Shaping a nanobody against a bacterial P-II family nitrogen regulator

The starting design is a nanobody whose three binding loops, CDR1 to CDR3, lie across a helix and a neighboring strand of a bacterial P-II family nitrogen regulator. All structures and binding effects described here are predicted by computation, and none has been measured. Residues are numbered sequentially along each chain, not by an antibody scheme.

Target sequence: MAVVLLAIVLGDSKGLEEILEGFLELGIQGATVLQAEGMGEFLSEEVPIFAGLRSLFPGRDGRHRLILSVTERTKAQEAVAIVERTVGPLDGRGAGIAFTLPVESLWGLAREL

Starting nanobody sequence: QVQLVESGGGLVQAGGTLKLSCAASGSISGILMMAWYRQAPGKQRELVASILSSGRTKYADSVKGRFTISKDNAENTLYLRMNSLKPEDTAVYYCKATQLADGLLEHYWGQGTQVTVSS

Predicted structure:
């Protein structure tokens, strides 16, 4: 599987620009950033598929960020390394999580040139 | 919306120097990267140099040591100083800006400026 959806959930917006600059250096040219104010609490408490994220963001109020990017698996791995260098290890508490999902079919991605 | 206008291209003899400029205007907050690309006839557009908002730069191997990218933040103008020009540098040079706006990465291109290097 060469193409994945990379999802990164951050507890706040610290380092977001540095992360996205790193994405651009890797050749990841598309990303969507969602501001999850209220949504982050909603996602962790009210939407079952995100209920498990509550322990990763204990007691935090504020502006979670969700970064979504469709890219090659290898680039996604390098992107996670950039995230960890920027915000710290994604190993349980406070910084965030990252995961990938395989992409079965893809429409709408324009090639440059 | 970001508008980019290149200038400074022209005809120059091999070994010569040119300085390209790219003026950025419009809604320019949130620009993360600016870059110069070039496209020779019949070839794919290729990255020449880039500069991040942090100031970090990157160069294609073919231009390292000869070209310098810089940005004047007060004038919102990107530069490419090209020294020791070779005929192989002949191309249309394009300015690119990448902006994070409303949660989306958006890419903007200028119209291009022709650089022709004669031997």

The target helix presents two leucines, L20 and L24, among the acidic E17, E21 and E25. Binder residues L32, M33, T98 and L100 cover the leucines, while L52, S53 and R56 of CDR2 meet E21 and E25. CDR3 also runs beside the target's loop residues Q29 and G30 and strand residues A31 to V33. Every mutation is made in the binder, and each trial is compared with the baseline, the best design so far.

The first trial combines G103L and H107S in CDR3, and the modelled interface deteriorates sharply. Originally, G103 forms a backbone hydrogen bond with target V33, and H107 lies against target Q29 and bonds to its backbone. The mutant cannot be placed reliably, so the damage cannot be traced to either contact.

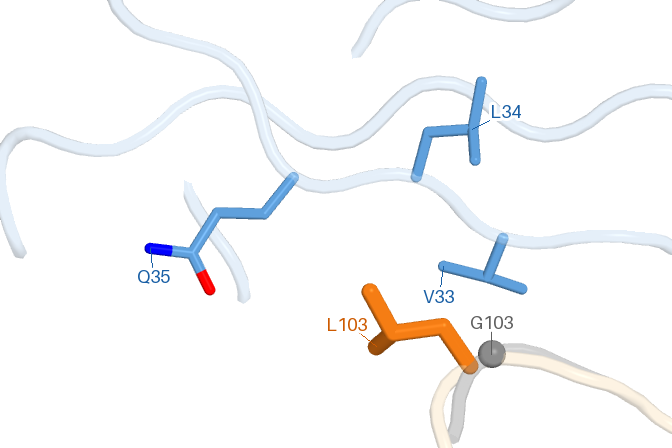
G103L is shown near target V33, L34 and Q35, with the old side chain gray, the new one orange and target residues blue. The close-ups each come from a single predicted structure, whose polar contacts are dashed; the discussion ignores those that don't recur across predictions.

The second trial, L52K in CDR2 with G103A in CDR3, is computed to be highly unfavorable. L52 rests against target E21 and E25, where a lysine might seem a natural partner. Yet no dependable binding position emerges, and the mutations cannot be judged separately.

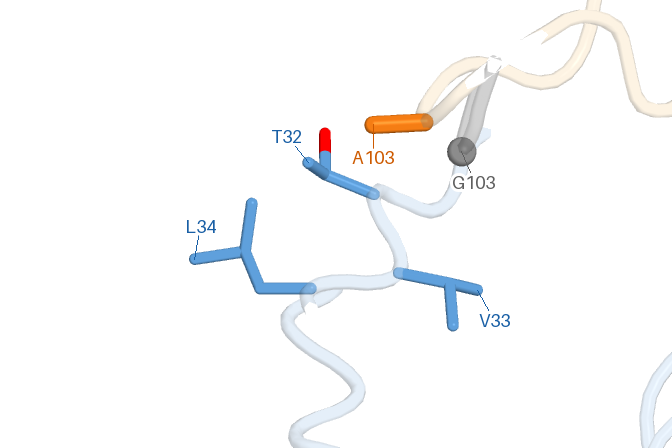
G103A is shown beside target T32, V33 and L34.

With M33S in CDR1 and S54D in CDR2, the modelled interface deteriorates greatly, leaving the binder's placement uncertain. Serine may be too short to replace methionine against target L24. Aspartate may also be repelled by target E21, which S54 only grazes.

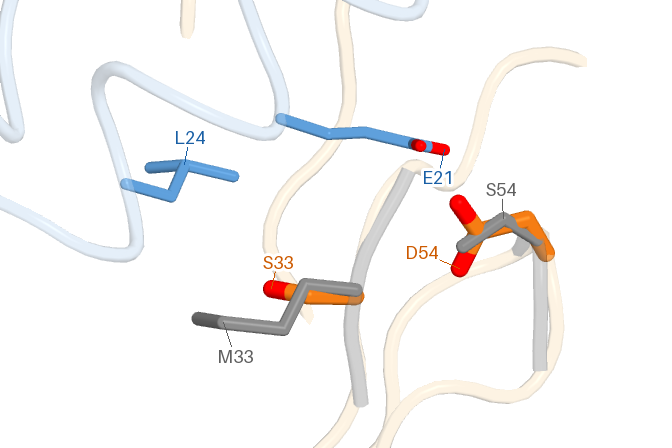
M33S and S54D are shown with target E21 and L24.

L105W in CDR3 is computed to be unfavorable. L105 contacts target G30 and A31 and forms a backbone hydrogen bond with A31. Tryptophan instead reaches target L20, F23 and L24 and bonds to the backbones of I28 and Q29, and the whole binder shifts. Binder K58 gains salt bridges to target E21 and E25, but L32 and M33 lose target L24. The bulky ring appears to cost a better overall fit.

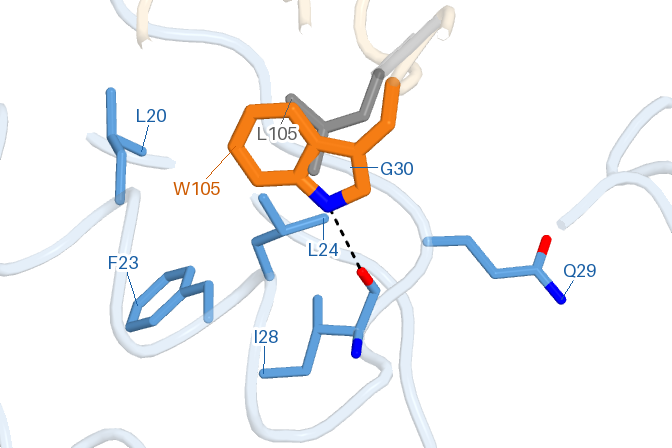
L105W is shown with target L20, F23, L24 and I28 to G30, with the old binder laid onto the new pose.

When G103L is paired with L104M in CDR3, the modelled interface deteriorates. L103 keeps the backbone bond to target V33 and adds contact with L34, so that bond does not require glycine. M104 only brushes target T32, against which L104 rested. This loss may matter, although neither mutation is isolated.

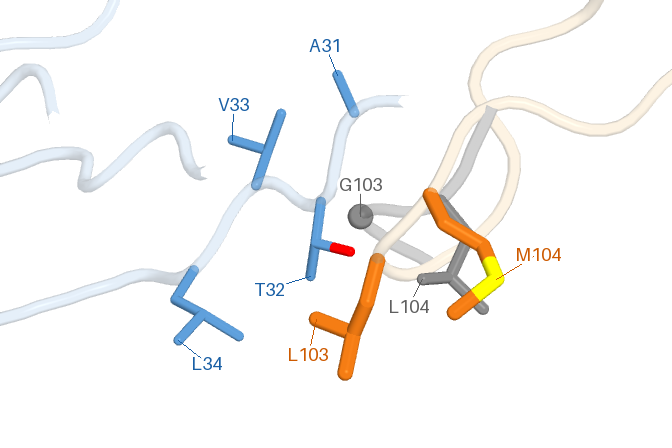
G103L and L104M are shown along target A31 to L34.

L32I in CDR1 together with L52Q in CDR2 is computed to be strongly unfavorable, with no reliable bound arrangement. L32 normally spans target E17, L20 and L24, and isoleucine branches nearer the backbone, which could alter that fit. Glutamine, meanwhile, puts a polar group where L52 met target E21 and E25. Either could be responsible.

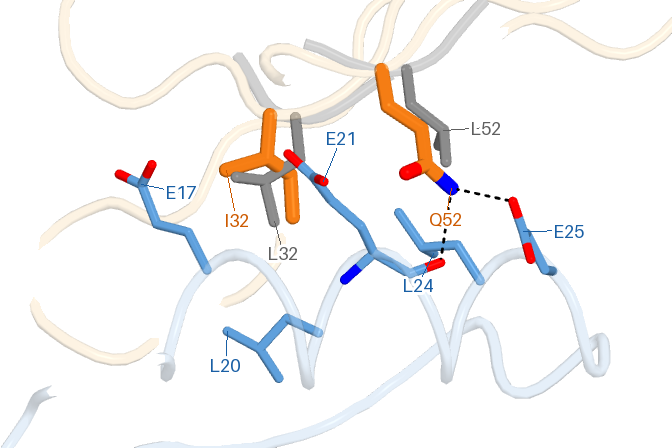
L32I and L52Q are shown with target E17, L20, E21, L24 and E25.

The modelled interface deteriorates severely with L32D in CDR1 and L100V in CDR3, and the binder again finds no settled position. Both original leucines touch target L20. Aspartate brings a charge to a hydrophobic patch flanked by acids, and valine has less reach, so both mutations plausibly uncover the helix.

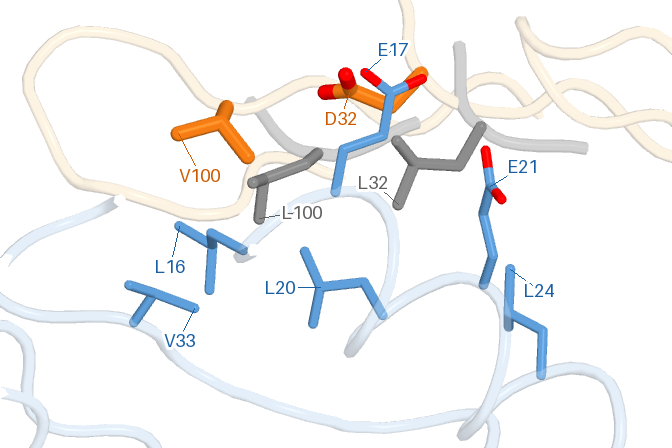
L32D and L100V are shown with target residues including E17, L20 and L24.

With L52I in CDR2, the modelled interface improves. Isoleucine touches target E21 and E25 just as leucine does, but binder M33 and K58 now also lie against E25. Glutamate has a nonpolar stem beneath its charged tip, and the different branching may let several side chains settle around it. L52I enters the baseline.

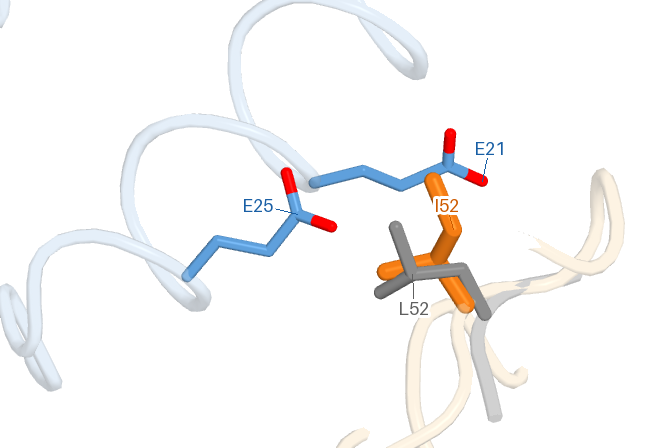
L52I is shown against target E21 and E25.

M33G in CDR1 with S53A in CDR2 is computed to be very unfavorable. Glycine gives up nearly all of methionine's contact with target L24 and E25, and alanine lacks the hydroxyl that bonded to target E21. Binder S54 takes up hydrogen bonding to E21, apparently without making good the combined loss.

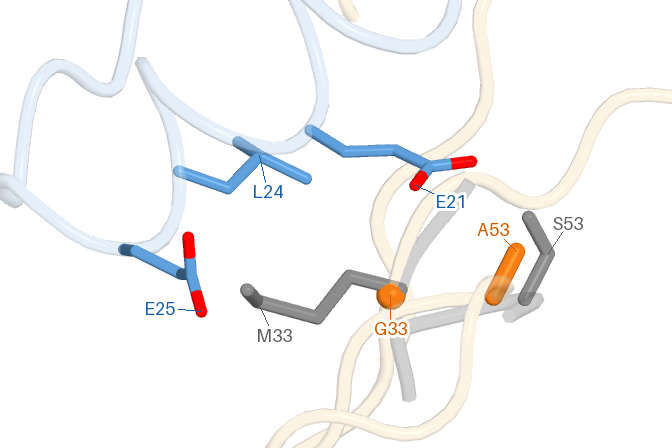
M33G and S53A are shown with target E21, L24 and E25.

Under M33E in CDR1, the modelled interface deteriorates markedly. Glutamate still reaches target L24 but loses E25, and binder K58 trades its packing against E25 for a hydrogen bond to that residue's backbone. A negative charge between a leucine and an acid is probably a poor substitute for methionine's nonpolar chain.

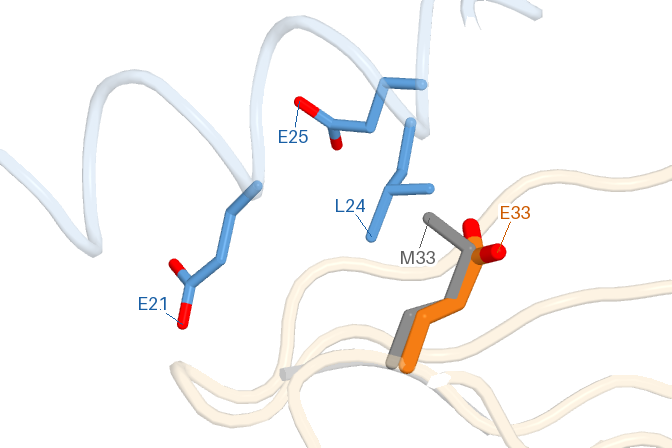
M33E is shown near target E21, L24 and E25.

L105V in CDR3 is computed to be strongly unfavorable. Valine preserves the backbone bond and contact with target A31 but no longer reaches G30, and binder L104 loses target T32. Taken with the tryptophan result, this suggests a site closely matched to leucine's size and shape.

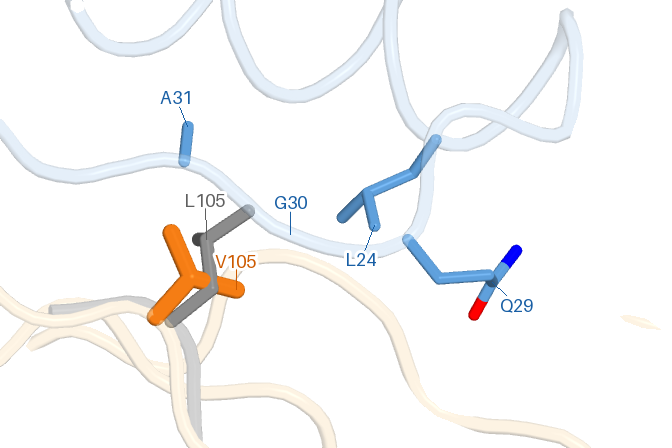
L105V is shown with target L24, Q29, G30 and A31.

The next trial introduces R56Y in CDR2 and L100F in CDR3, and the modelled interface deteriorates greatly. Phenylalanine extends the contact with target L20 to L16 and V33. Tyrosine lies against target E25 but cannot make arginine's salt bridge. Losing that charge pair is a plausible cause, though the larger ring at position 100 may also contribute.

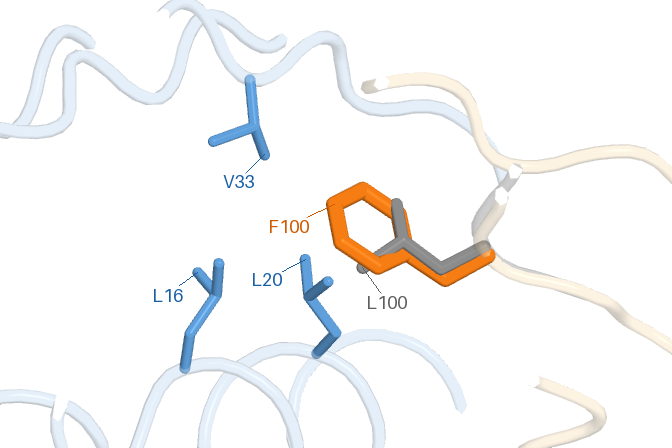
L100F is shown among target L16, L20 and V33.

I52H in CDR2 is computed to be highly unfavorable. Histidine retains contact with target E21 and E25 and even adds a hydrogen bond to E25, but binder M33 loses its contact there. A flat, polar ring may support the surrounding packing less well than a compact aliphatic side chain.

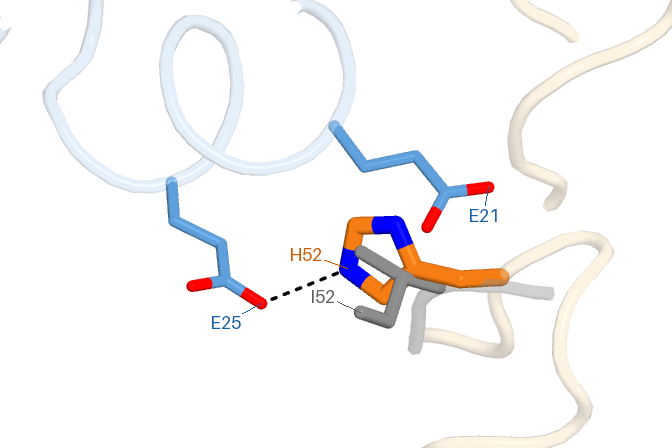
I52H is shown against target E21 and E25.

When K96R and L104E are made together at CDR3, the modelled interface improves. Arginine maintains lysine's hydrogen bond to target Q29. Glutamate rests against target T32, as leucine did, and adds a hydrogen bond, which suits threonine's partly polar character. That bond may explain the gain, but arginine could share the credit. Both mutations join L52I in the baseline.

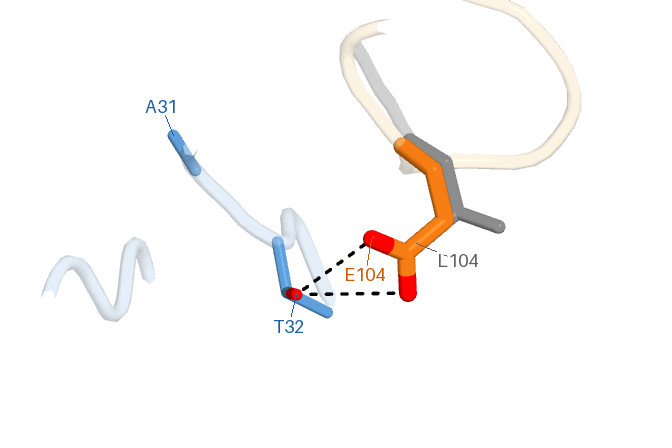
L104E is shown beside target A31 and T32.

E104N in CDR3 leaves the modelled interface essentially unchanged. Asparagine keeps the hydrogen bond to target T32 but loses the packing, while binder L105 gains contact with target L24. A negative charge therefore seems unnecessary here. The baseline retains E104.

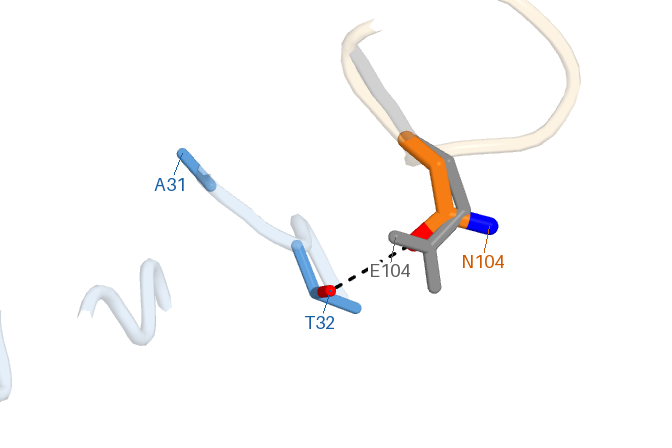
E104N is shown beside target A31 and T32.

H107S, now alone in CDR3, is computed to be unfavorable. The short serine scarcely reaches target Q29, losing both histidine's packing and its bond to the target backbone. Binder R96 gains contact with Q29, but this seems insufficient compensation.

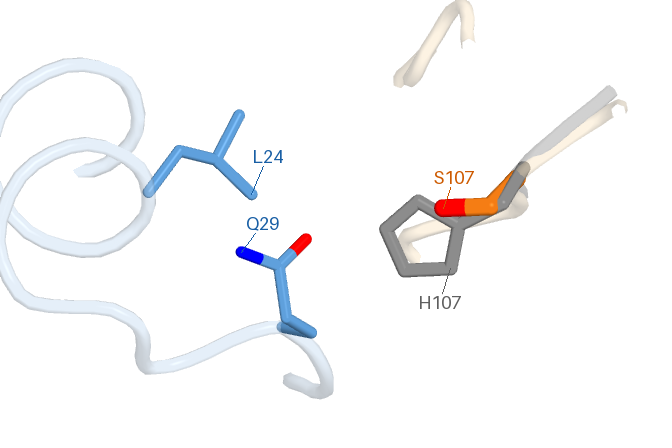
H107S is shown with target L24 and Q29.

With I52E in CDR2 and R96G at the base of CDR3, the modelled interface deteriorates sharply. Glutamate replaces a nonpolar contact with a negative charge close to target E21 and E25, and binder L32 and M33 each lose a contact with the helix. Glycine forfeits the bond to target Q29. Repulsion and the missing bond may both contribute.

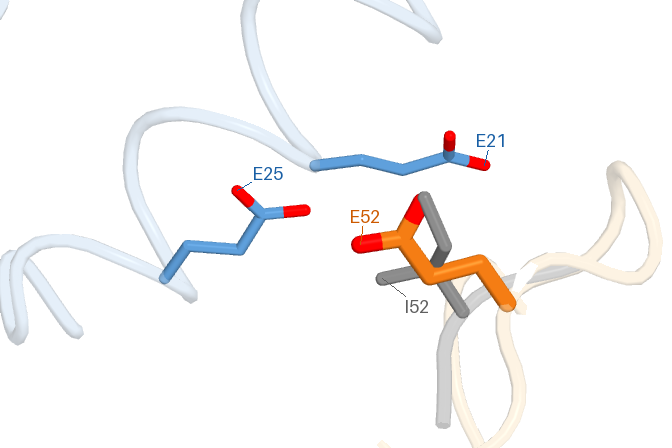
I52E is shown near target E21 and E25.

L32F in CDR1 is computed to be very unfavorable. The baseline leucine touches target E17, L20, E21 and L24, whereas phenylalanine keeps only E17 and L20. Binder M33 and I52 lose target E25, and S53 switches its hydrogen bond from E21 to E17. The ring seems to push its neighbors out of register with the helix.

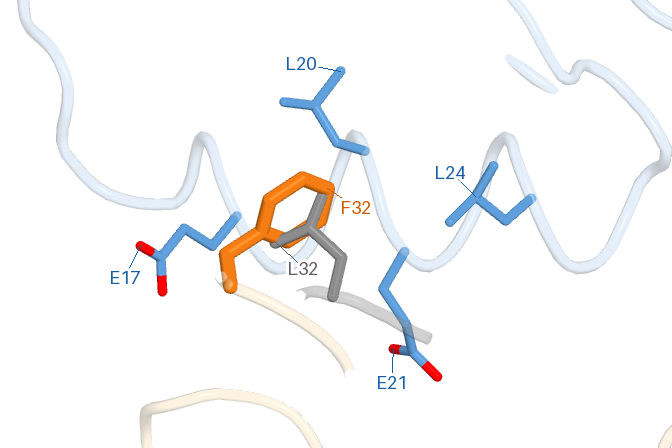
L32F is shown with target E17, L20, E21 and L24.

The best design overall carries L52I, K96R and L104E. Its interface is predicted with confidence and is computed to be far more favorable than that of the starting design.

Final nanobody sequence: QVQLVESGGGLVQAGGTLKLSCAASGSISGILMMAWYRQAPGKQRELVASIISSGRTKYADSVKGRFTISKDNAENTLYLRMNSLKPEDTAVYYCRATQLADGELEHYWGQGTQVTVSS

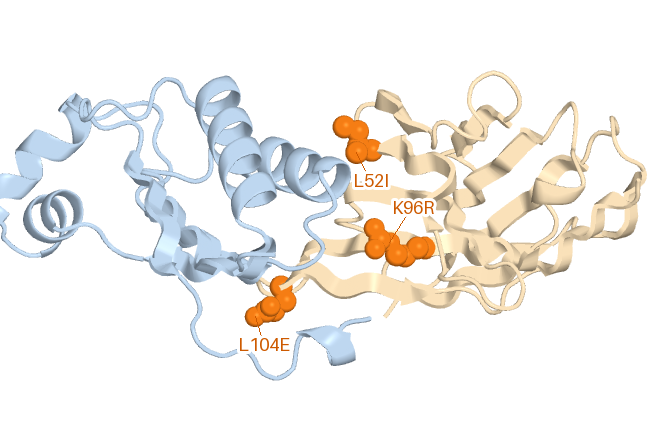
The final complex is shown with the target pale blue, the binder pale orange and the side chains that differ from the start as orange spheres.

Along the target helix, the predictions favor nonpolar side chains of well-matched size: leucine at binder position 32 and methionine at 33, supported by T98 and L100, to cover target L20 and L24. Against target E21 and E25 they favor isoleucine at 52. The neighboring S53 and R56 supply a hydrogen bond and a salt bridge, and are best retained, although neither is tested alone.

Along the target's loop and strand, the favored arrangement keeps backbone bonds from binder G103 and L105 to target V33 and A31. It has leucine at 105, a hydrogen-bonding glutamate or asparagine at 104 facing target T32, and R96 and H107 at target Q29. The predictions argue against acidic residues facing the acidic helix, rings at 32, 52 or 105, and shortened side chains at 105 or 107. An added contact seems to help little when it displaces those around it.